Mutating an antibody Fv against a plasmid stabilization protein

The target is a plasmid stabilization protein from the Patescibacteria group.

Target sequence: MQIDPDVFKTLRKIPRYDAEALLAVVRLLPADPYFGDIQKMKGEENTWRRRVGAYRIFYKIKVAEKVLLVFRVERRTSKMY

Starting Fv, numbered sequentially along each chain: VH: QVQLQESGPGLVKPSETLSLTCTVSGFSVSDYELHWVRQAPGKGLEWLGVIQDDGDTKYNTPFTSRLTISVDTSKNQFSLKLSSVTAADTAVYYCARVDYMEFDHWGQGTLVTVSS VL: EIVLTQSPDFQSVTPKEKVTITCRASQSVAIVLHWYQQKPDQSPKLLIKHASKLQSGIPSRFSGSGSGTDFTLTINSLEAEDAATYYCQQGLDKPVTFGQGTKLEIK

Predicted structure:
Amino acid sequence: MQIDPDVFKTLRKIPRYDAEALLAVVRLLPADPYFGDIQKMKGEENTWRRRVGAYRIFYKIKVAEKVLLVFRVERRTSKMY
Amino acid sequence: QVQLQESGPGLVKPSETLSLTCTVSGFSVSDYELHWVRQAPGKGLEWLGVIQDDGDTKYNTPFTSRLTISVDTSKNQFSLKLSSVTAADTAVYYCARVDYMEFDHWGQGTLVTVSS
Amino acid sequence: EIVLTQSPDFQSVTPKEKVTITCRASQSVAIVLHWYQQKPDQSPKLLIKHASKLQSGIPSRFSGSGSGTDFTLTINSLEAEDAATYYCQQGLDKPVTFGQGTKLEIK
């Protein structure tokens, strides 16, 4: 499993205890990447979004390379509008 | 001061539709996951469903054909409709909020009795 | 669906004793496991979030531990007011699921 540095930038902006809980969920992804509240991203090869409460974890599965890349974590809010 | 309050009829006839509203204050319905949970008399907690902060919904499997959860952002409310009710739907109904992964605030609950 | 199994279903306890309640998940939930207290005719109240984080305003006699599939709620030196039903809840996956509950009564 690989984690894009931008994920750690996002995690530094949220409460530490919540960031630790999100990281614990990220560590589960390689064992079962299709588990949970997931949606395949349209227009992207083998790219997925997993919902965990108010947060979204974005990851790509590169089957040929046997790599799971977590490339984004974000929180959804109405203030984004 | 975050607050959630359920409202609606306490008595519903079999085969009719159960309809409840949760009125919230201290936060916007568009900023949080908003859930319905029920508890039959003397029984445990049963998750019914959620409306997400983007309007997407997810329902527990037994309820997928009968349950609708909706939001009214202008009134800061969200609602539950459960169609074709039976006595098995008699329960206390709670609305609840998730900010992160846990239910941090619950309404007081409202008893709905399904009886002829 | 993630099934949560609590143990015991019921326990009669003496004040000042230590009480342990367990919750076992059918698959790993990491630390996304939460504990609630429910007294008769009341809504559930969050005690512990993320397996071990004590919620603000909850007495320090409550603690939680565990990760993965095995979790424990502990009440050190039980008080009479702790007579209630306790639920675990996983927040990792939909459908959201609760344990069946553990009812504590005072001897």
């Amino acid at each position: 499993m690989q984690i894009d540095p931008d994920v750690f930038k996002t995690l530094r902006k949220i409460p530490r205890y919540d960031a630790e809980a999100l990281l614990a969920v990220v560590r589960l992804l390689p064992a079962d990447p299709y588990f949970g509240d997931i949606q395949k991203m349209k227009g992207e090869e083998n790219t997925w979004r997993r919902r965990v409460g108010a947060y979204r974890i974005f990851y790509k599965i590169k089957v040929a390379e046997k790599v799971l890349l977590v490339f984004r974590v974000e929180r959804r809010t109405s203030k984004m509008y | 001061q975050v607050q959630l309050q359920e409202s609606g009829p306490g008595l519903v006839k079999p085969s009719e539709t159960l309809s409840l509203t949760c009125t919230v204050s201290g936060f916007s319905v568009s900023d949080y996951e908003l859930h319905w949970v029920r508890q039959a008399p003397g029984k445990g907690l049963e998750w019914l469903g959620v409306i997400q902060d983007d309007g997407d919904t997810k329902y527990n499997t037994p309820f997928t054909s009968r349950l609708t959860i909706s939001v009214d952002t202008s009134k800061n409310q969200f609602s539950l409709k459960l169609s074709s009710v039976t006595a098995a739907d008699t329960a206390v109904y709670y609305c609840a909020r998730v900010d992160y992964m846990e239910f941090d605030h619950w309404g007081q609950g409202t008893l709905v009795t399904v009886s002829s | 669906e993630i099934v949560l199994t609590q143990s015991p279903d019921f326990q009669s306890v003496t004040p000042k004793e230590k009480v342990t309640i367990t919750c076992r998940a059918s698959q790993s939930v990491a630390i996304v496991l939460h504990w609630y207290q429910q007294k008769p005719d009341q809504s559930p109240k969050l005690l512990i979030k993320h397996a071990s984080k004590l919620q603000s305003g909850i007495p320090s006699r409550f603690s939680g531990s565990g990760s993965g599939t095995d979790f424990t709620l502990t009440i050190n030196s039980l008080e009479a007011e702790d007579a209630a039903t306790y639920y675990c809840q996983q927040g990792l996956d939909k459908p959201v699921t609760f344990g069946q509950g553990t009812k504590l009564e005072i001897k």

All structures and binding effects described here are computed, not measured.

1. Heavy V98A trims a CDR-H3 valine that only grazes target Gly53. Predicted affinity holds level, and the starting design remains the parent sequence. The alanine makes no lasting contact, and target Ala21 meets heavy Tyr100 instead of heavy Met101. The valine seems to contribute little.

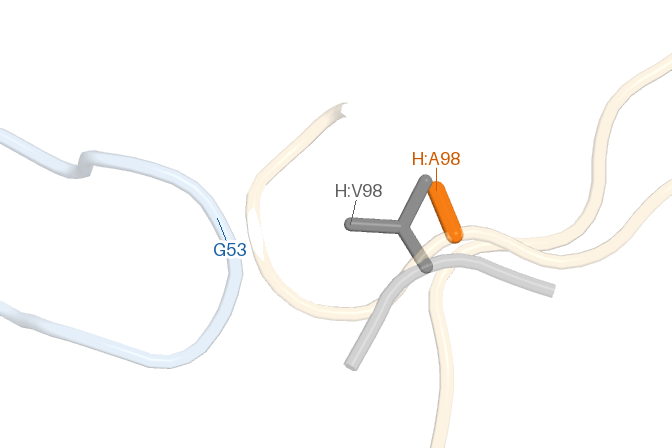
Heavy V98A near target Gly53, with the old side chain gray, the new one orange and target residues blue. Throughout, dashed lines are the polar contacts of just the one model drawn; the text counts only contacts that most of the models share.

2. Light L92M replaces a CDR-L3 leucine resting against target Val25 and Phe35. Predicted affinity falls, so leucine stays. The variant has no reliable modelled pose, but a flexible, unbranched chain may fit this hydrophobic patch less snugly.

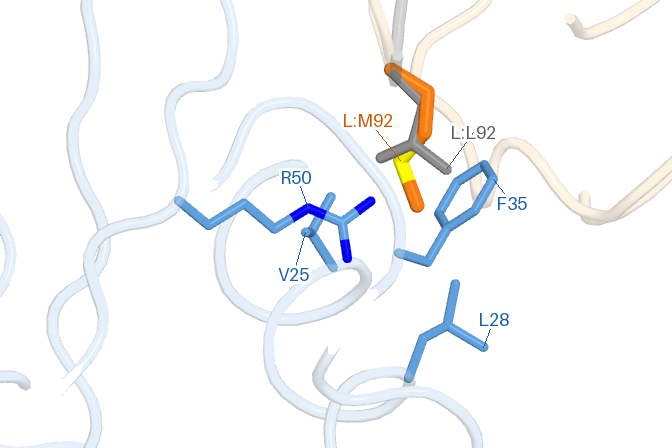
Light L92M with target Val25, Leu28, Phe35 and Arg50.

3. Heavy E33S shortens and neutralizes a CDR-H1 glutamate lying against target Gly53. The mutation is dropped after a fall in predicted affinity. With the complex uncertain, lost reach or lost charge near a basic surface is only a possible cause.

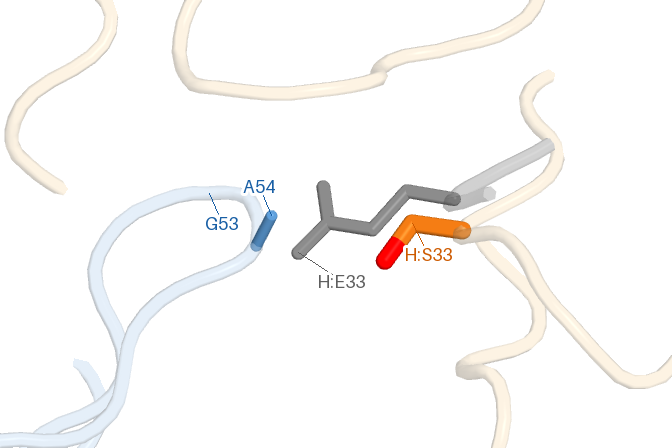
Heavy E33S beside target Gly53 and Ala54.

4. Heavy S30Q and heavy V98H change residues that brush target Thr77 and Gly53, respectively. Predicted affinity is about the same, and neither is kept. Heavy Gln30 finds no steady partner and heavy His98 still only skims Gly53, suggesting that both positions are peripheral.

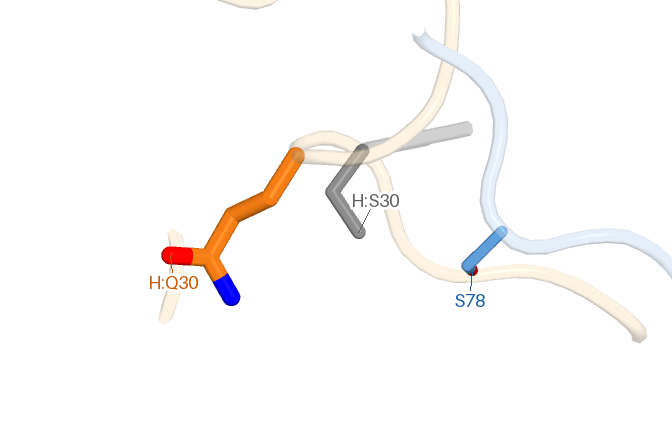
Heavy S30Q near target Ser78.

5. Heavy D31L puts leucine in place of an aspartate loosely touching the target from Arg75 to Ser78. Predicted affinity falls, and the parent sequence stands. No dependable pose emerges, though a bulky hydrophobic group plausibly suits this polar stretch poorly.

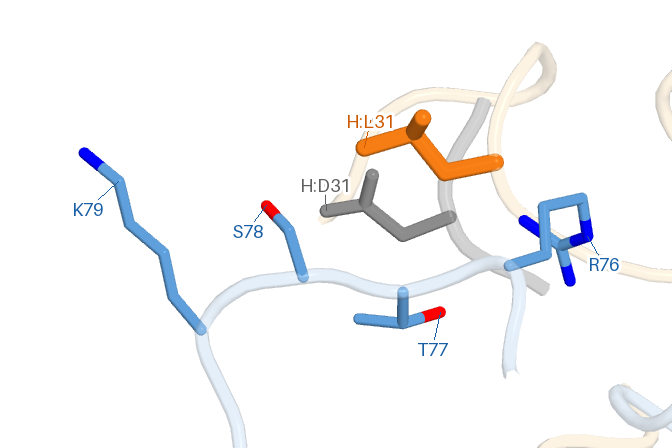
Heavy D31L with target Arg76, Thr77, Ser78 and Lys79.

6. Heavy M101T shrinks a CDR-H3 methionine that contacts target Ala21, Leu22 and Val52. Predicted affinity rises, and this variant becomes the parent sequence. Threonine keeps only Val52, while neighboring heavy Tyr100 gains contact with target Ala21 and a hydrogen bond to the Leu22 backbone. The smaller residue probably gives the ring room to settle against the helix.

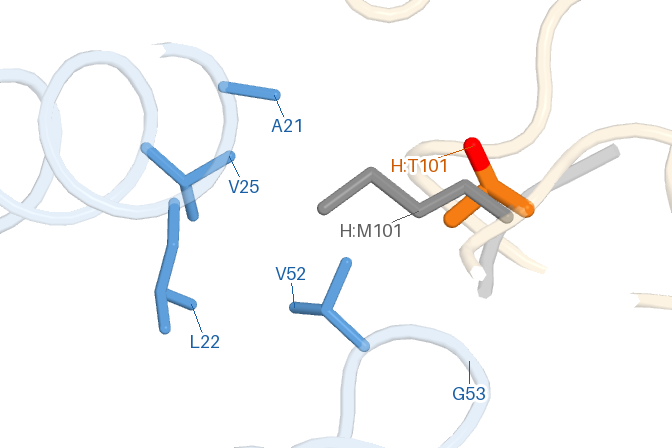
Heavy M101T among target Ala21, Leu22, Val25 and Val52.

7. Heavy Q52D alters a CDR-H2 glutamine that lies along target Arg51 and hydrogen bonds to it. Predicted affinity falls sharply, so glutamine is retained. The model cannot place this variant with confidence. Although its charge complements arginine, aspartate may be too short, or may crowd more negative charge into an already acidic loop.

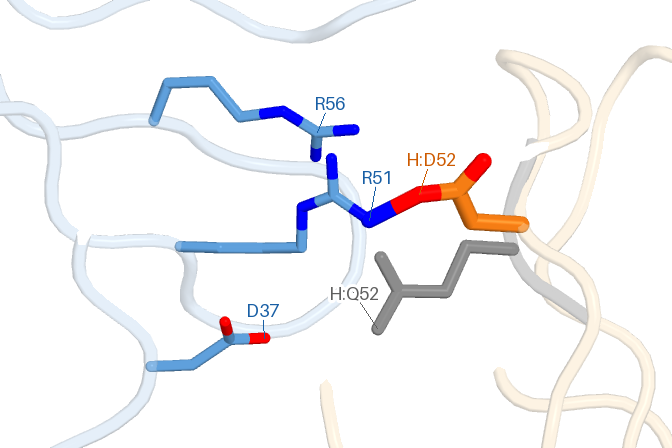
Heavy Q52D with target Asp37, Arg51 and Arg56.

8. Heavy Y100F comes with light L92Y. The heavy tyrosine touches target Asp18, Ala21, Leu22 and Tyr55 and bonds to the Leu22 backbone, while the light leucine touches target Val25 and Phe35. Together they bring a rise in predicted affinity, and both enter the parent sequence. Heavy Phe100 gives up the hydrogen bond but takes over target Val52 from heavy Thr101, and light Tyr92 adds target Leu28. Fuller hydrophobic coverage is a likely reason, though neither mutation can be credited alone.

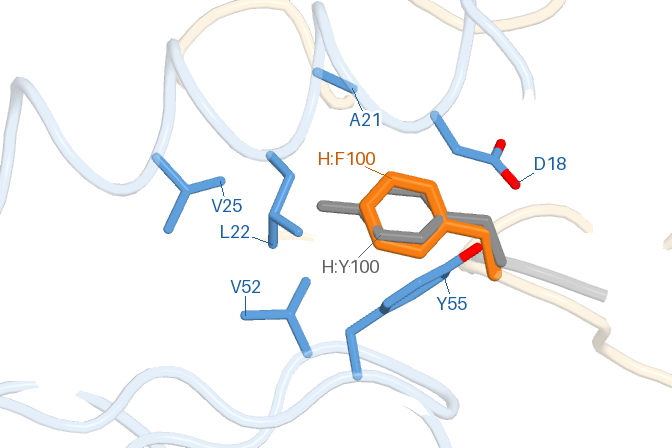
Heavy Y100F among target Asp18, Ala21, Leu22, Val52 and Tyr55.

9. Heavy D31G and heavy D56Q remove two aspartates, the first now hydrogen bonded to target Ser78 and the second just reaching target Arg51. Predicted affinity hardly moves, and the pair is left behind. Both replacements make only glancing contacts, and heavy Asp53 loses its salt bridge to target Arg76. Neither replaced acid appears essential, so the trouble with heavy D31L may have been the leucine itself.

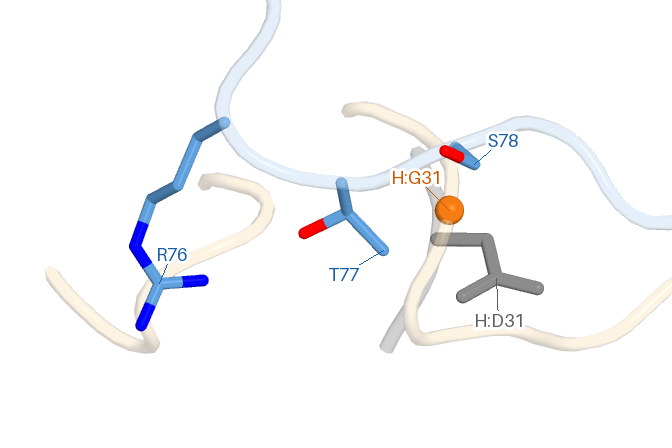
Heavy D31G beside target Arg76, Thr77 and Ser78.

10. Heavy E102S removes a negative charge close to target Asp18, itself negative. With predicted affinity essentially unchanged, glutamate stays. Serine has no stable contact, and light Lys49 forms a salt bridge with Asp18. These contacts look favorable and do not explain the flat result.

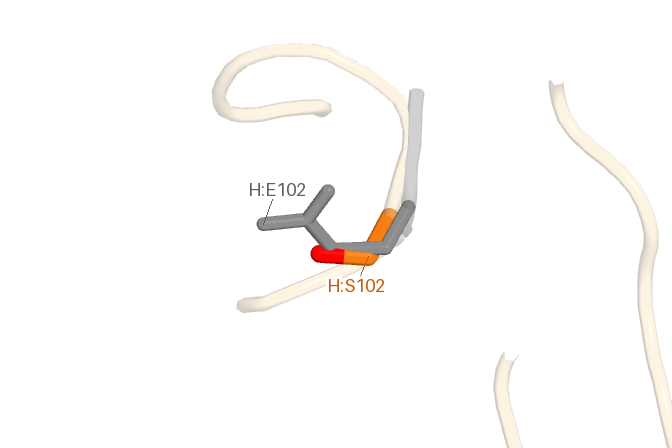
Heavy E102S, with no target residue near enough to draw.

11. Light Q27F and light A30W put aromatics into CDR-L1, where the glutamine meets target Phe35 and the alanine meets target Ala24 and Leu28. There is a large fall in predicted affinity, and both are discarded. No trustworthy pose is available. Tryptophan may be too big for a spot so near the helix, but the phenylalanine could also be responsible.

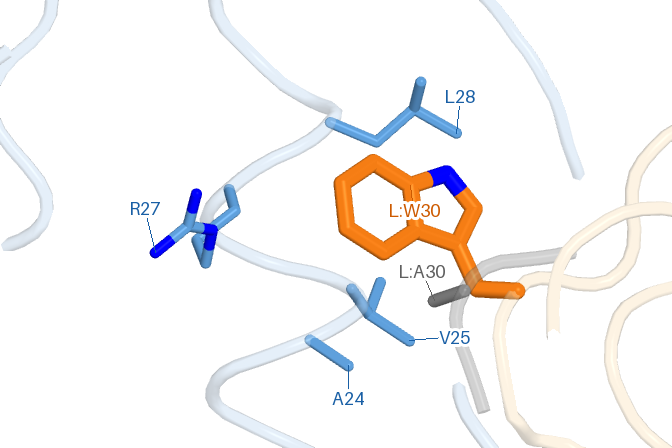
Light A30W with target Ala24, Val25, Arg27 and Leu28.

12. Heavy D99V replaces an aspartate that forms salt bridges with target Arg75 and Lys79 but also sits near target Asp18. Predicted affinity stays level, and the parent sequence is unchanged. Valine only brushes target Asp18 and Ala54. Losing attraction and repulsion together may roughly cancel out.

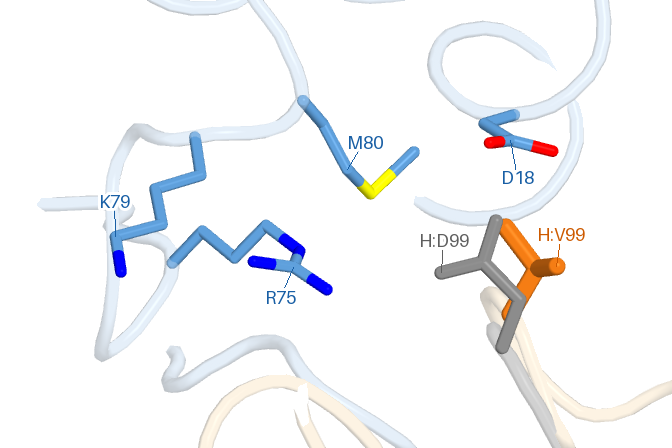
Heavy D99V with target Asp18, Arg75 and Lys79.

13. Heavy E33D and heavy Q52H change the glutamate against target Gly53 and the glutamine bonded to target Arg51. Predicted affinity falls, and neither carries forward. Yet heavy Asp33 trades Gly53 for a salt bridge with target Arg76, and heavy His52 preserves both the packing and the hydrogen bond with Arg51. The contacts do not account for the loss.

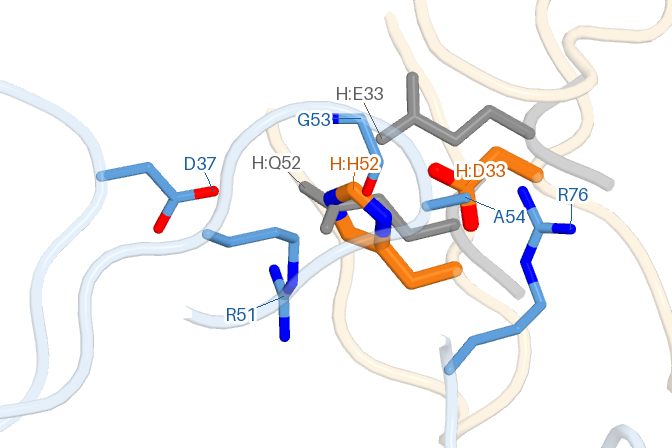
Heavy Q52H and E33D with target Asp37, Arg51, Gly53 and Arg76.

14. Light I31L moves the branch point of a CDR-L1 side chain touching target Ala21. Predicted affinity rises, and leucine joins the parent sequence. It spans target Ala21 and Ala24, while heavy Asp99 and Phe100 gain backbone hydrogen bonds with target Arg75 and Ala54, and heavy Thr101 regains target Val52. Leucine probably fits the helix's flat alanine face better, which may also help seat CDR-H3.

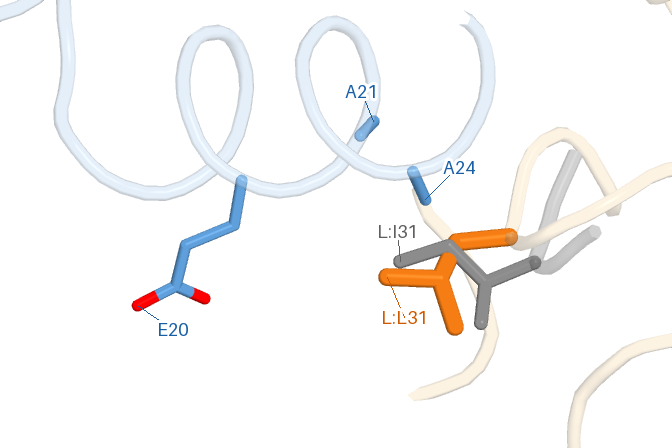
Light I31L against target Glu20, Ala21 and Ala24.

15. Heavy Q52Y substitutes a ring for the glutamine that hydrogen bonds to target Arg51. Predicted affinity falls steeply, and the variant is set aside. Tyrosine still leans on Arg51 but bonds to target Asp37 instead, and heavy Asp53 and Asp54 lose their salt bridges to target Arg56 and Arg51. Its bulk seems to disturb the surrounding charge pairs.

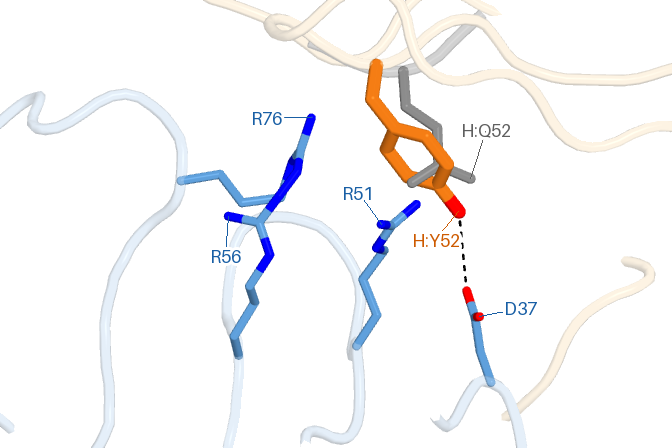
Heavy Q52Y with target Asp37, Arg51, Arg56 and Arg76.

16. Heavy T101H enlarges the threonine sitting against target Val52. The fall in predicted affinity is large, so threonine remains. Histidine makes only faint contact with target Ala21 and Val52. A rigid, polar ring likely fits badly in a hydrophobic space that favors a compact residue.

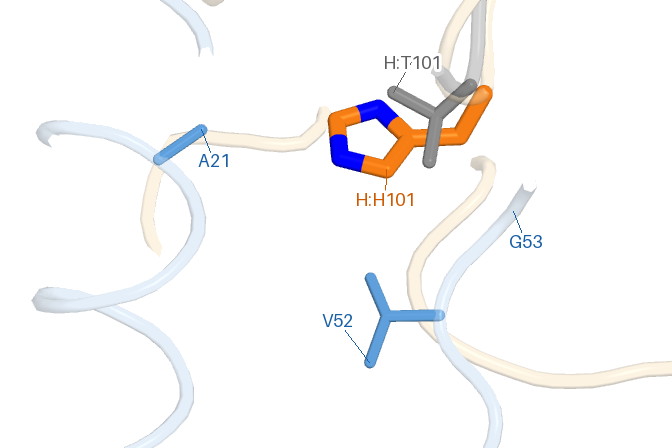
Heavy T101H near target Ala21, Val52 and Gly53.

17. Heavy E33K reverses the charge beside target Gly53, and heavy D54W replaces an aspartate paired with target Arg51 and Arg76. Predicted affinity falls a long way, and both are rejected. The binding pose is unresolved. Removing two acids and adding a base probably works against this arginine-rich surface, though the two effects cannot be separated.

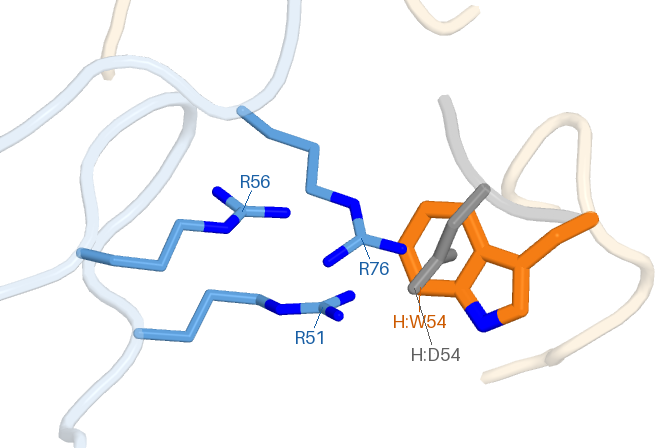
Heavy D54W laid onto the parent sequence's pose, with target Arg51, Arg56 and Arg76.

18. Light D93N neutralizes a CDR-L3 aspartate resting on target Phe35. Predicted affinity shows no real change, and aspartate is kept. Asparagine makes the same contact, so the charge appears unimportant here.

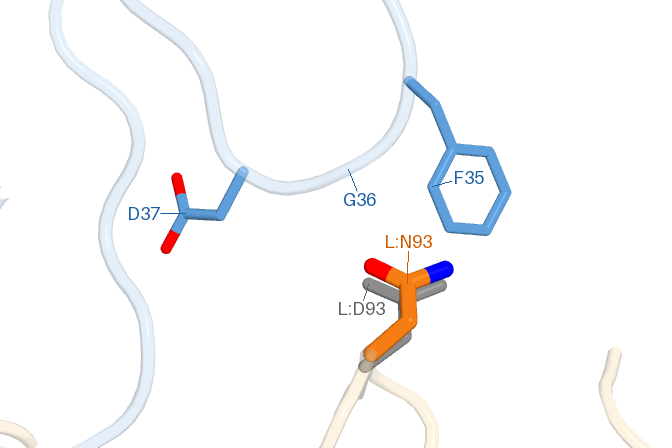
Light D93N with target Phe35, Gly36 and Asp37.

The best design is variant 14, carrying heavy Y100F and M101T with light I31L and L92Y. Its predicted affinity is far above that of the start, and its interface is modelled with moderate confidence.

Final Fv: VH: QVQLQESGPGLVKPSETLSLTCTVSGFSVSDYELHWVRQAPGKGLEWLGVIQDDGDTKYNTPFTSRLTISVDTSKNQFSLKLSSVTAADTAVYYCARVDFTEFDHWGQGTLVTVSS VL: EIVLTQSPDFQSVTPKEKVTITCRASQSVALVLHWYQQKPDQSPKLLIKHASKLQSGIPSRFSGSGSGTDFTLTINSLEAEDAATYYCQQGYDKPVTFGQGTKLEIK

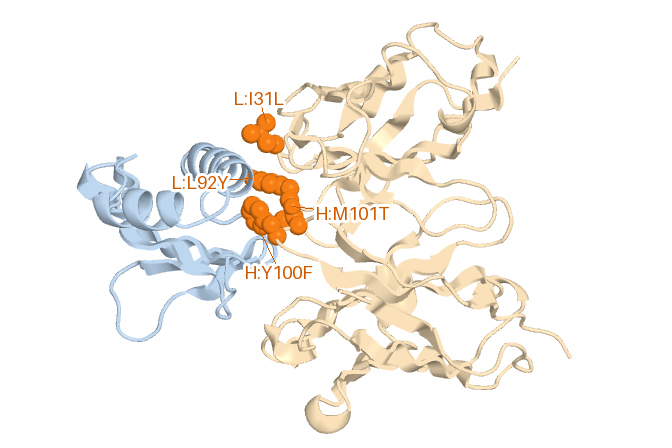
The final complex, with the target pale blue, the binder pale orange and side chains that differ from the start as orange spheres.

Against this target, the predictions favor closely fitted hydrophobic side chains over target Ala21, Leu22, Ala24, Val25, Leu28, Phe35 and Val52. That means a compact threonine at heavy 101, leucine at light 31, and phenylalanine at heavy 100 with tyrosine at light 92, the last two supported only as a pair. On the basic surface around target Arg51, Arg56 and Arg76, they favor glutamine at heavy 52 and glutamate at heavy 33, with heavy Asp53 and Asp54 supplying the modelled salt bridges.

The predictions argue against aspartate or tyrosine at heavy 52, histidine at heavy 101, serine at heavy 33, leucine at heavy 31 and methionine at light 92. They also disfavor paired large aromatics at light 27 and 30, and lysine at heavy 33 combined with tryptophan at heavy 54. Heavy 30, 56, 98, 99 and 102 and light 93 tolerate the mutations tried, but with no gain in predicted affinity.